# A nanobody against a Bacteroidota plasmid stabilization protein

Target, a plasmid stabilization protein from unclassified Bacteroidota (possibly one domain of it): MNIKLSPFAEQDLDESKEYYDQQKIGLGDEFISEIVEKFELIKQNPKQFPIQYKKMQKATLDRFSFGIFYIVKNLTIYVLGIFHSSRNPKTMKDRYKTQG

Starting nanobody: QVQLVESGGGLVQPGGSLRLSCAASGFTVSSNHISWVRQAPGEGFEWVSSIDKDGNTYDGDSAKGRFTTSRDDAKNTLYLQMSNLQPEDTGVYYCATLTRDSSGYVEPSWGQGTQVTVSS

Co-folded model of the target and the binder:
Amino acid sequence: MNIKLSPFAEQDLDESKEYYDQQKIGLGDEFISEIVEKFELIKQNPKQFPIQYKKMQKATLDRFSFGIFYIVKNLTIYVLGIFHSSRNPKTMKDRYKTQG
Amino acid sequence: QVQLVESGGGLVQPGGSLRLSCAASGFTVSSNHISWVRQAPGEGFEWVSSIDKDGNTYDGDSAKGRFTTSRDDAKNTLYLQMSNLQPEDTGVYYCATLTRDSSGYVEPSWGQGTQVTVSS
């Protein structure tokens, strides 16, 4: 089963990496490595992570306070957003409405 | 089809050296940010080093002063030169990147990895 990032999720990832790189050189790469690890876990068993809103599931990172928000559609995993845990829930819901 | 194949791992004594290779097909290594990550037994992924599209390299704390990432654009291949290896460096080493598919979506890609074992 393939993982695909929506354009908005791609932007989330780029912005988050840049944020961490500004704090410490290489921290953004550490963040990305945990994102990739979670993507592998999602591919292995897409249903293992809890439903957060309607059909959208959330896989939470261990070291960083972020969630990967995704749906499963036609045997493909679509990542709709990558958000910090403090993010307004409305942002996550709006992503589902426009892309879910 | 995007594919990454890691090679060059093996058994080495402490203080030894290895050169890992990451042969890429289906995309151009010089057009992507590519990272080396490793996984020790029973642990998660640890970032080792990266190279960006401009050829700038970035090293994690465990790699600084010991490992060098380089790229051969003509062979579409990434390298990790590892020196002064220690038992803590034991693990499976992967190269990983994000690529764009024919439909414009971004997909994560990594290989099957190559085993590095540092033991006396």

The site spans a target strand around K4 and L5, helical residues including E10, D29, V36 and F39, and a loop at K24 to G26. Numbering runs sequentially along each chain, without an antibody scheme.

Every complex here is a computer model, and every outcome is predicted from those models rather than measured. Each variant makes one substitution in the incumbent, the best binder so far, and is compared with it.

## CDR3 and the target's N-terminal stretch

Is the T99V variant a stronger binder?

Prediction: No, it binds about as well. Neither threonine nor the similarly sized valine makes a steady target contact from this CDR3 position, so the hydroxyl seems dispensable. The starting design remains the incumbent.

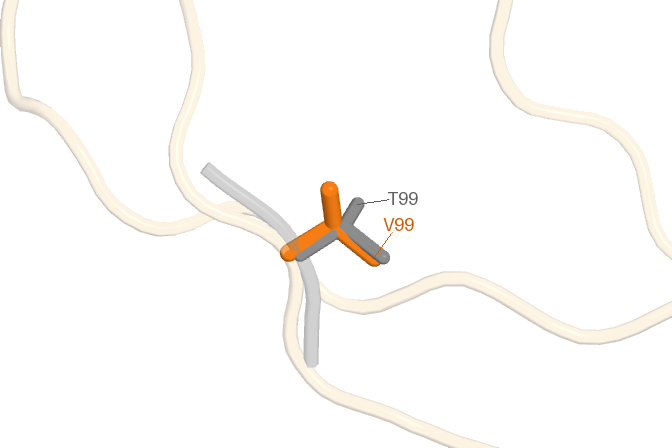
T99V, with no target residue near enough to draw; close-ups show the old side chain in gray, the new in orange and target residues in blue. In every panel, a dashed line is a polar contact in that particular model; the text goes by what most predictions agree on, which may be fewer bonds.

Which direction does affinity for the target move with P108F?

Prediction: Sharply downward. The binder's P108 rests against target I3 and F39, whereas the phenylalanine variant yields no reliable pose. A large aromatic ring may not fit there, or CDR3 may need proline's rigidity. Proline stays.

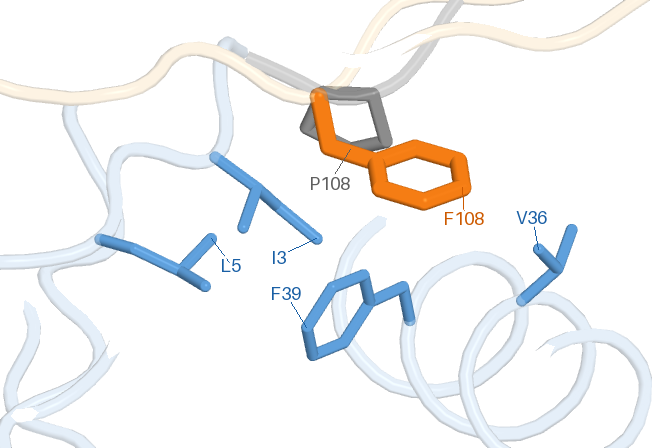
P108F with target I3, L5, V36 and F39.

Is R100I positive, negative or null for affinity?

Prediction: Null, most likely. Arginine's salt bridge to target E10 gives way to nonpolar contact with the same residue, and the pose shifts. Binder L98 gains contact with target I32, V36 and F39. Meanwhile, binder D101 loses its salt bridge to target K4, Y105 leaves target Y78, and V106 loses its backbone hydrogen bond to target L5. Gains and losses may cancel, and the incumbent stands.

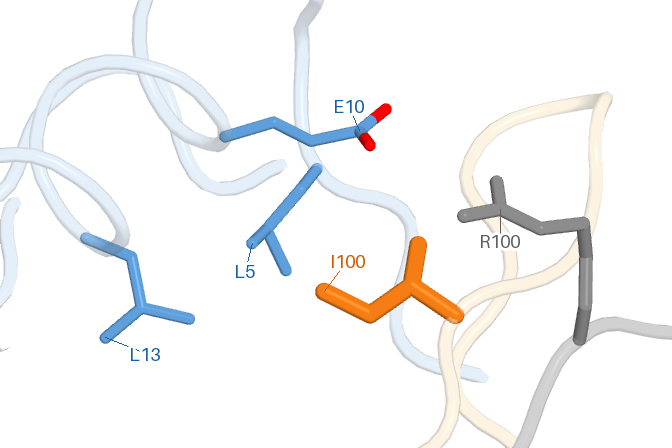
R100I with target L5, E10 and L13, the old binder overlaid on the new pose.

Is binding to the target preserved in the Y105L variant?

Prediction: Preserved and improved. Tyrosine lies against target K4, L5 and Y78; leucine keeps K4 and trades the other two for P7. A smaller aliphatic side chain may fit better between the lysine's hydrocarbon stem and the proline ring. Y105L becomes the incumbent.

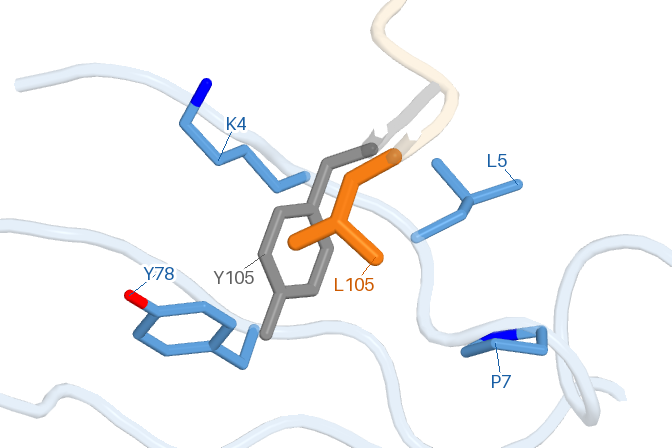
Y105L with target K4, L5, P7 and Y78.

Would dropping E107D from the panel mean missing a better binder?

Prediction: No, binding declines steeply. The binder's E107 forms a salt bridge with target K4, while aspartate, one carbon shorter, finds no steady partner. Binder F45, L105 and W110 also lose touch with target V36, P7 and F39, respectively. The charge is unchanged, so reach appears to matter, and glutamate is retained.

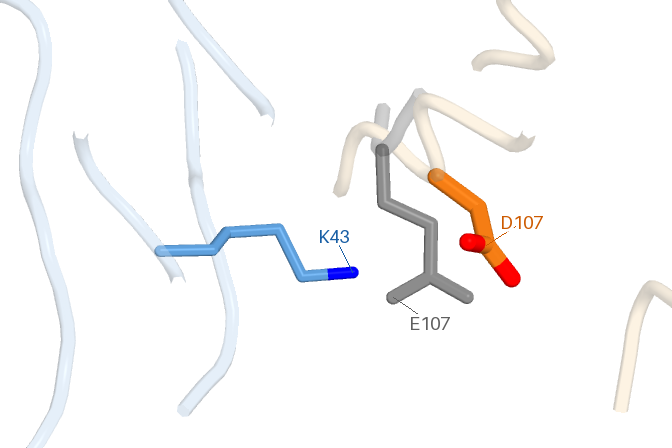
E107D with target K43, the old binder overlaid on the new pose.

## The loops facing target D29, E10 and I25

Could you tell me whether S50R improves this binder's affinity?

Prediction: No, affinity is about steady. In CDR2, serine hydrogen-bonds to target D29. Arginine lies against D29 and forms a salt bridge with it, but also approaches the positive target K17.

Elsewhere, binder P108 gains contact with target L5, while binder D61 nears the like-charged target E30. Binder H33 loses its hydrogen bond to target D29, and binder E107 its salt bridge to target K4. These costs plausibly offset the gains, and serine stays.

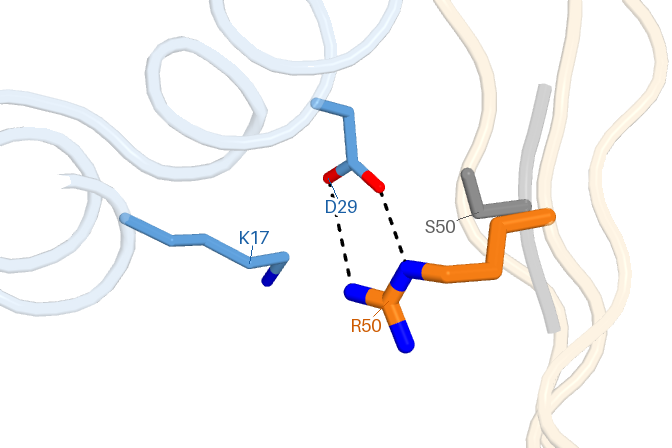
S50R with target K17 and D29.

Does V106L make a stronger binder?

Prediction: Yes, stronger. Both residues in this CDR3 position make a backbone-to-backbone hydrogen bond with target L5 and nestle against target L5 and E10. The partners are the same, so they do not explain the gain, though leucine's longer reach may fill the space better. The incumbent is now Y105L/V106L.

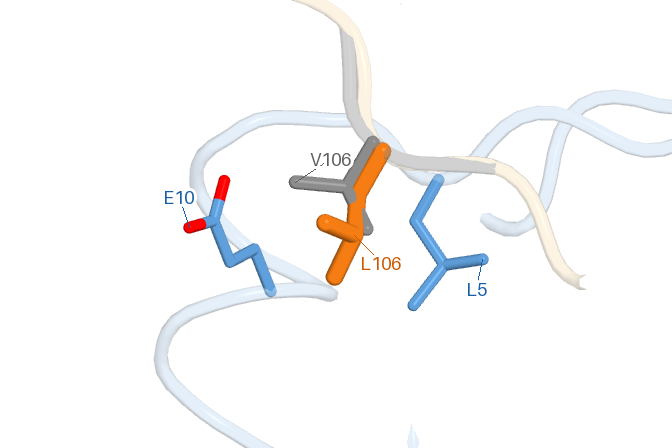
V106L with target L5 and E10.

Which way does affinity move with R100G?

Prediction: Far downward. Glycine gives up the salt bridge to target E10 and makes no steady contact, and binder D101 loses its salt bridge to target K4. New contacts, from binder L98 to target L13 and I32 and from binder E107 to target K4, do not compensate. Since isoleucine was tolerated, the problem is probably the missing side chain or a looser loop, more than the missing charge. Arginine stays.

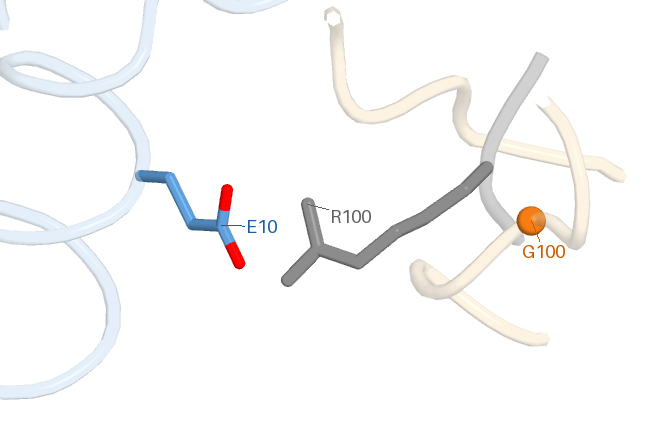
R100G with target E10.

How does H33D rate for affinity: positive, negative or null?

Prediction: Strongly negative, most likely. The CDR1 histidine hydrogen-bonds to target D29, while aspartate has no steady contact. One carboxylate is a poor partner for another, which probably accounts for the loss. Histidine is kept.

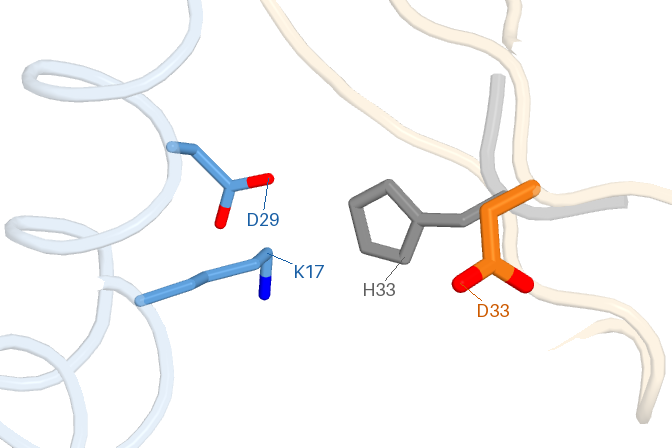
H33D with target K17 and D29.

Does the Y58D variant preserve binding?

Prediction: No, it is greatly reduced. This CDR2 tyrosine covers target I25, and aspartate holds no lasting contact. A short, charged side chain is likely a poor replacement for a broad ring against a nonpolar surface. The incumbent keeps Y58.

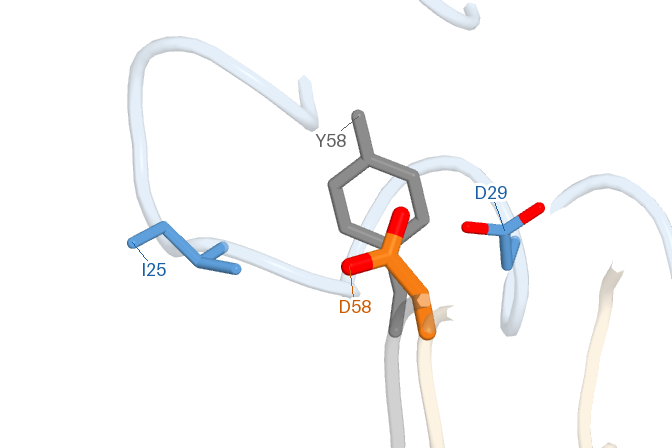
Y58D with target I25 and D29.

## CDR3 positions 105 to 108 and CDR2 position 50

If I leave out L106I, do I miss a better binder?

Prediction: No, binding declines. Isoleucine keeps the backbone hydrogen bond to target L5 and touches target L5 and E10, just as leucine does, so the contacts do not explain the difference. Isoleucine and valine both branch next to the backbone and both trail leucine, which suggests that shape matters. Leucine remains.

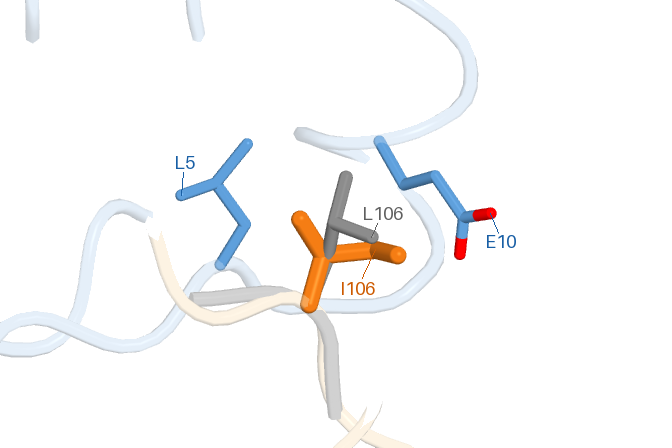
L106I with target L5 and E10.

Would you tell me whether P108I improves affinity?

Prediction: No, affinity drops sharply. Isoleucine keeps proline's contact with target F39 but exchanges target I3 for V36. Being nonpolar is apparently not enough; proline's compact ring or its constraint on the backbone may be what counts. The substitution is not carried forward.

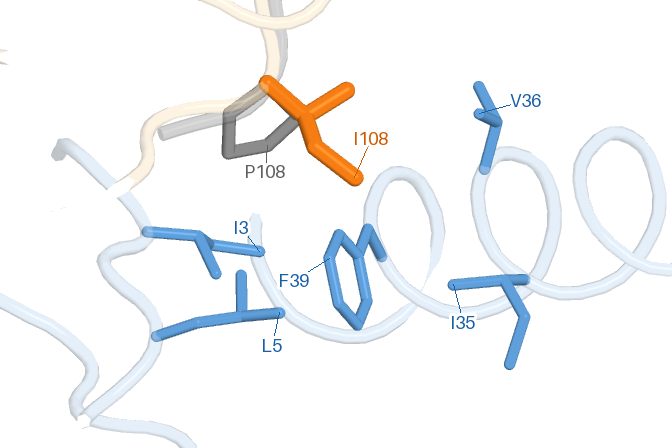
P108I with target I3, L5, I35, V36 and F39.

Is the L106N variant a stronger binder?

Prediction: No, it is far weaker. Leucine hydrogen-bonds through its backbone to target L5 and leans on target L5 and E10. With asparagine, no trustworthy pose emerges, so there are no new contacts to compare. A polar amide of similar size presumably cannot replace the hydrophobic packing, and leucine stays.

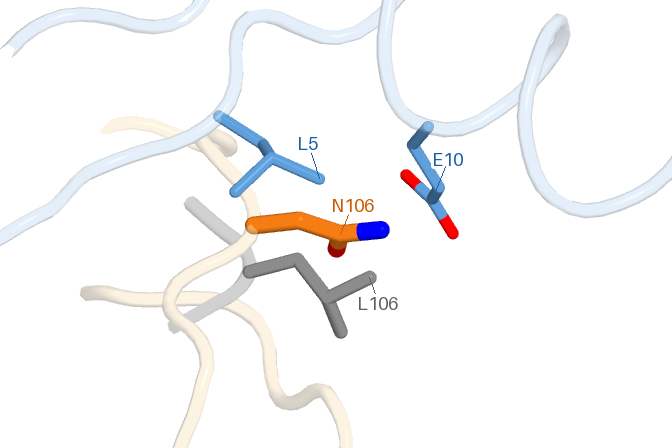
L106N with target L5 and E10.

In which direction does S50A move affinity?

Prediction: Steeply downward. Alanine lacks the hydroxyl that bonds to target D29 and makes no steady contact. Serine and arginine both engage D29 and fare alike, suggesting that this CDR2 position needs a hydrogen-bond donor. Serine is retained.

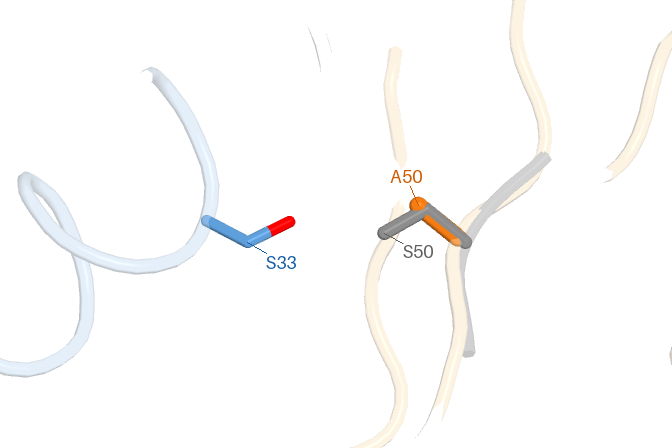
S50A with target S33, the old binder overlaid on the new pose.

Should L105I be rated positive, negative or null for affinity?

Prediction: Negative, most likely. Isoleucine still touches target K4 but loses leucine's contact with target P7. Tyrosine also lacks that contact and also trails leucine, so reaching P7 may be leucine's advantage. The incumbent is unchanged.

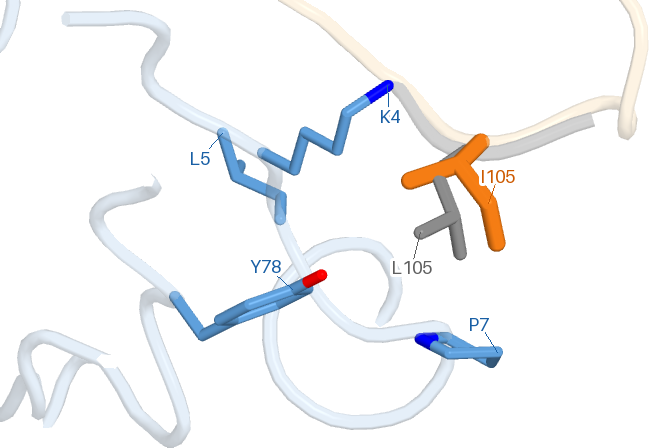
L105I with target K4, L5, P7 and Y78.

## CDR3 around target K4, E10 and F39

Is binding preserved with D101I?

Prediction: No, it is much reduced. The binder's aspartate forms a salt bridge with target K4, whereas isoleucine only rests against it. A nonpolar side chain probably suits the surroundings of the lysine's charged tip poorly. Aspartate stays.

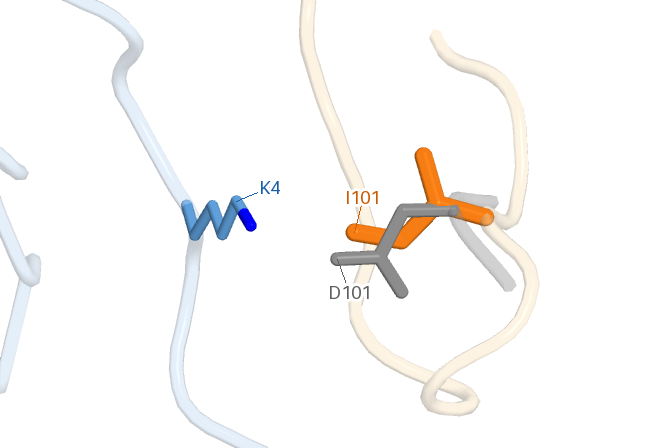
D101I with target K4.

Would skipping P108M mean passing over a better binder?

Prediction: No, binding falls a long way. Methionine reaches target I35, V36 and F39 but gives up proline's contact with target I3. Binder V37 gains contact with target S33, and binder D101 packs against target K4, yet more contacts do not make a better design. Along with phenylalanine and isoleucine, this points to a need for proline's size or rigidity, and P108 remains.

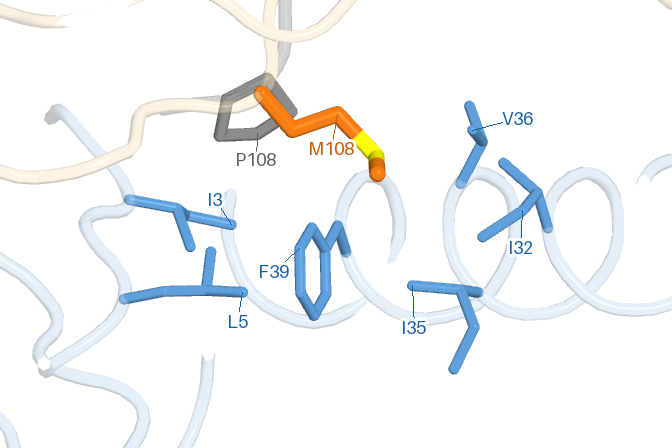
P108M with target I3, L5, I32, I35, V36 and F39.

Can you tell me whether R100H improves affinity for the target?

Prediction: Yes, affinity improves. Arginine's salt bridge to target E10 is replaced by a histidine that both hydrogen-bonds to E10 and lies against it. Glycine offers neither interaction and isoleucine only the packing, so combining them may be what helps. The incumbent becomes R100H/Y105L/V106L.

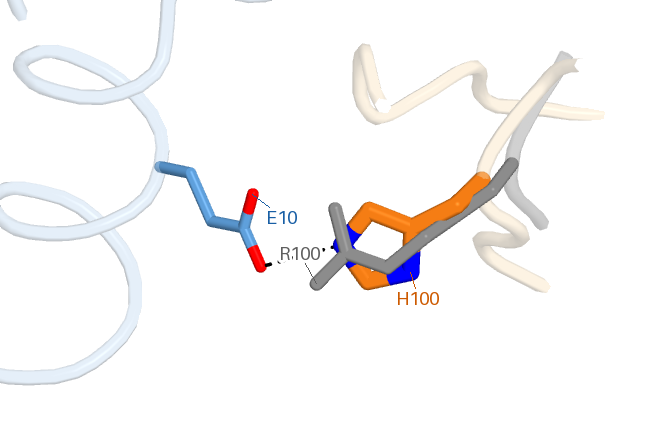
R100H with target E10.

Does the D101N variant bind more strongly?

Prediction: No, it binds about as well. The salt bridge to target K4 dwindles to a glancing contact, while binder E107 gains packing against K4. Given the result with isoleucine, polarity or an aspartate-like shape seems more important than the charge itself. The incumbent keeps D101.

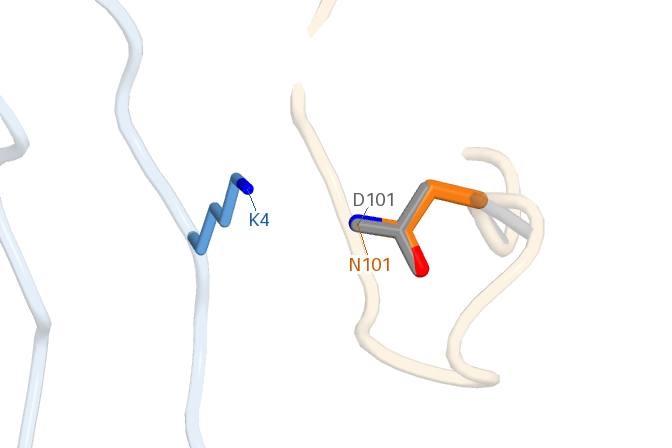
D101N with target K4.

## The whole interface

The best design overall is R100H/Y105L/V106L, with all three substitutions in CDR3. It is predicted to bind far better than the starting nanobody, and its modeled interface is a confident one.

Final nanobody: QVQLVESGGGLVQPGGSLRLSCAASGFTVSSNHISWVRQAPGEGFEWVSSIDKDGNTYDGDSAKGRFTTSRDDAKNTLYLQMSNLQPEDTGVYYCATLTHDSSGLLEPSWGQGTQVTVSS

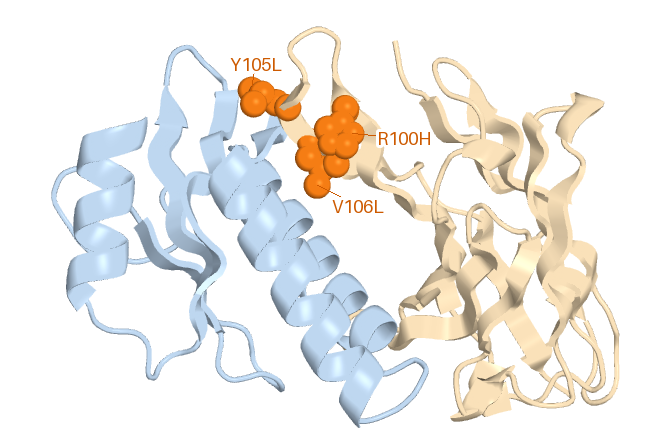
The final complex, with the target in pale blue, the binder in pale orange and side chains that differ from the start as orange spheres.

In CDR3, the predictions favor leucine at binder position 105, against target K4 and P7, and at 106, against target L5 and E10 with a backbone bond to L5. They favor histidine at 100 to bond and pack with target E10, and proline at 108 against target I3 and F39. Target K4 is best met by the full reach of glutamate at 107, with aspartate or asparagine at 101.

Outside CDR3, they favor hydrogen-bond donors for target D29, supplied by binder H33 and S50, and the ring of binder Y58 over target I25. The framework also contributes, though these positions go untested. Binder F45 meets target V36 and E37, W47 covers target G26, D29 and E30, D61 pairs with target K24, and W110 lies against target V36, F39, E40 and K43.

The predictions argue against acids at binder positions 33 and 58, alanine at 50, glycine at 100, isoleucine at 101, 105 or 106, asparagine at 106, a shorter acid at 107, and larger hydrophobic residues in place of the proline at 108.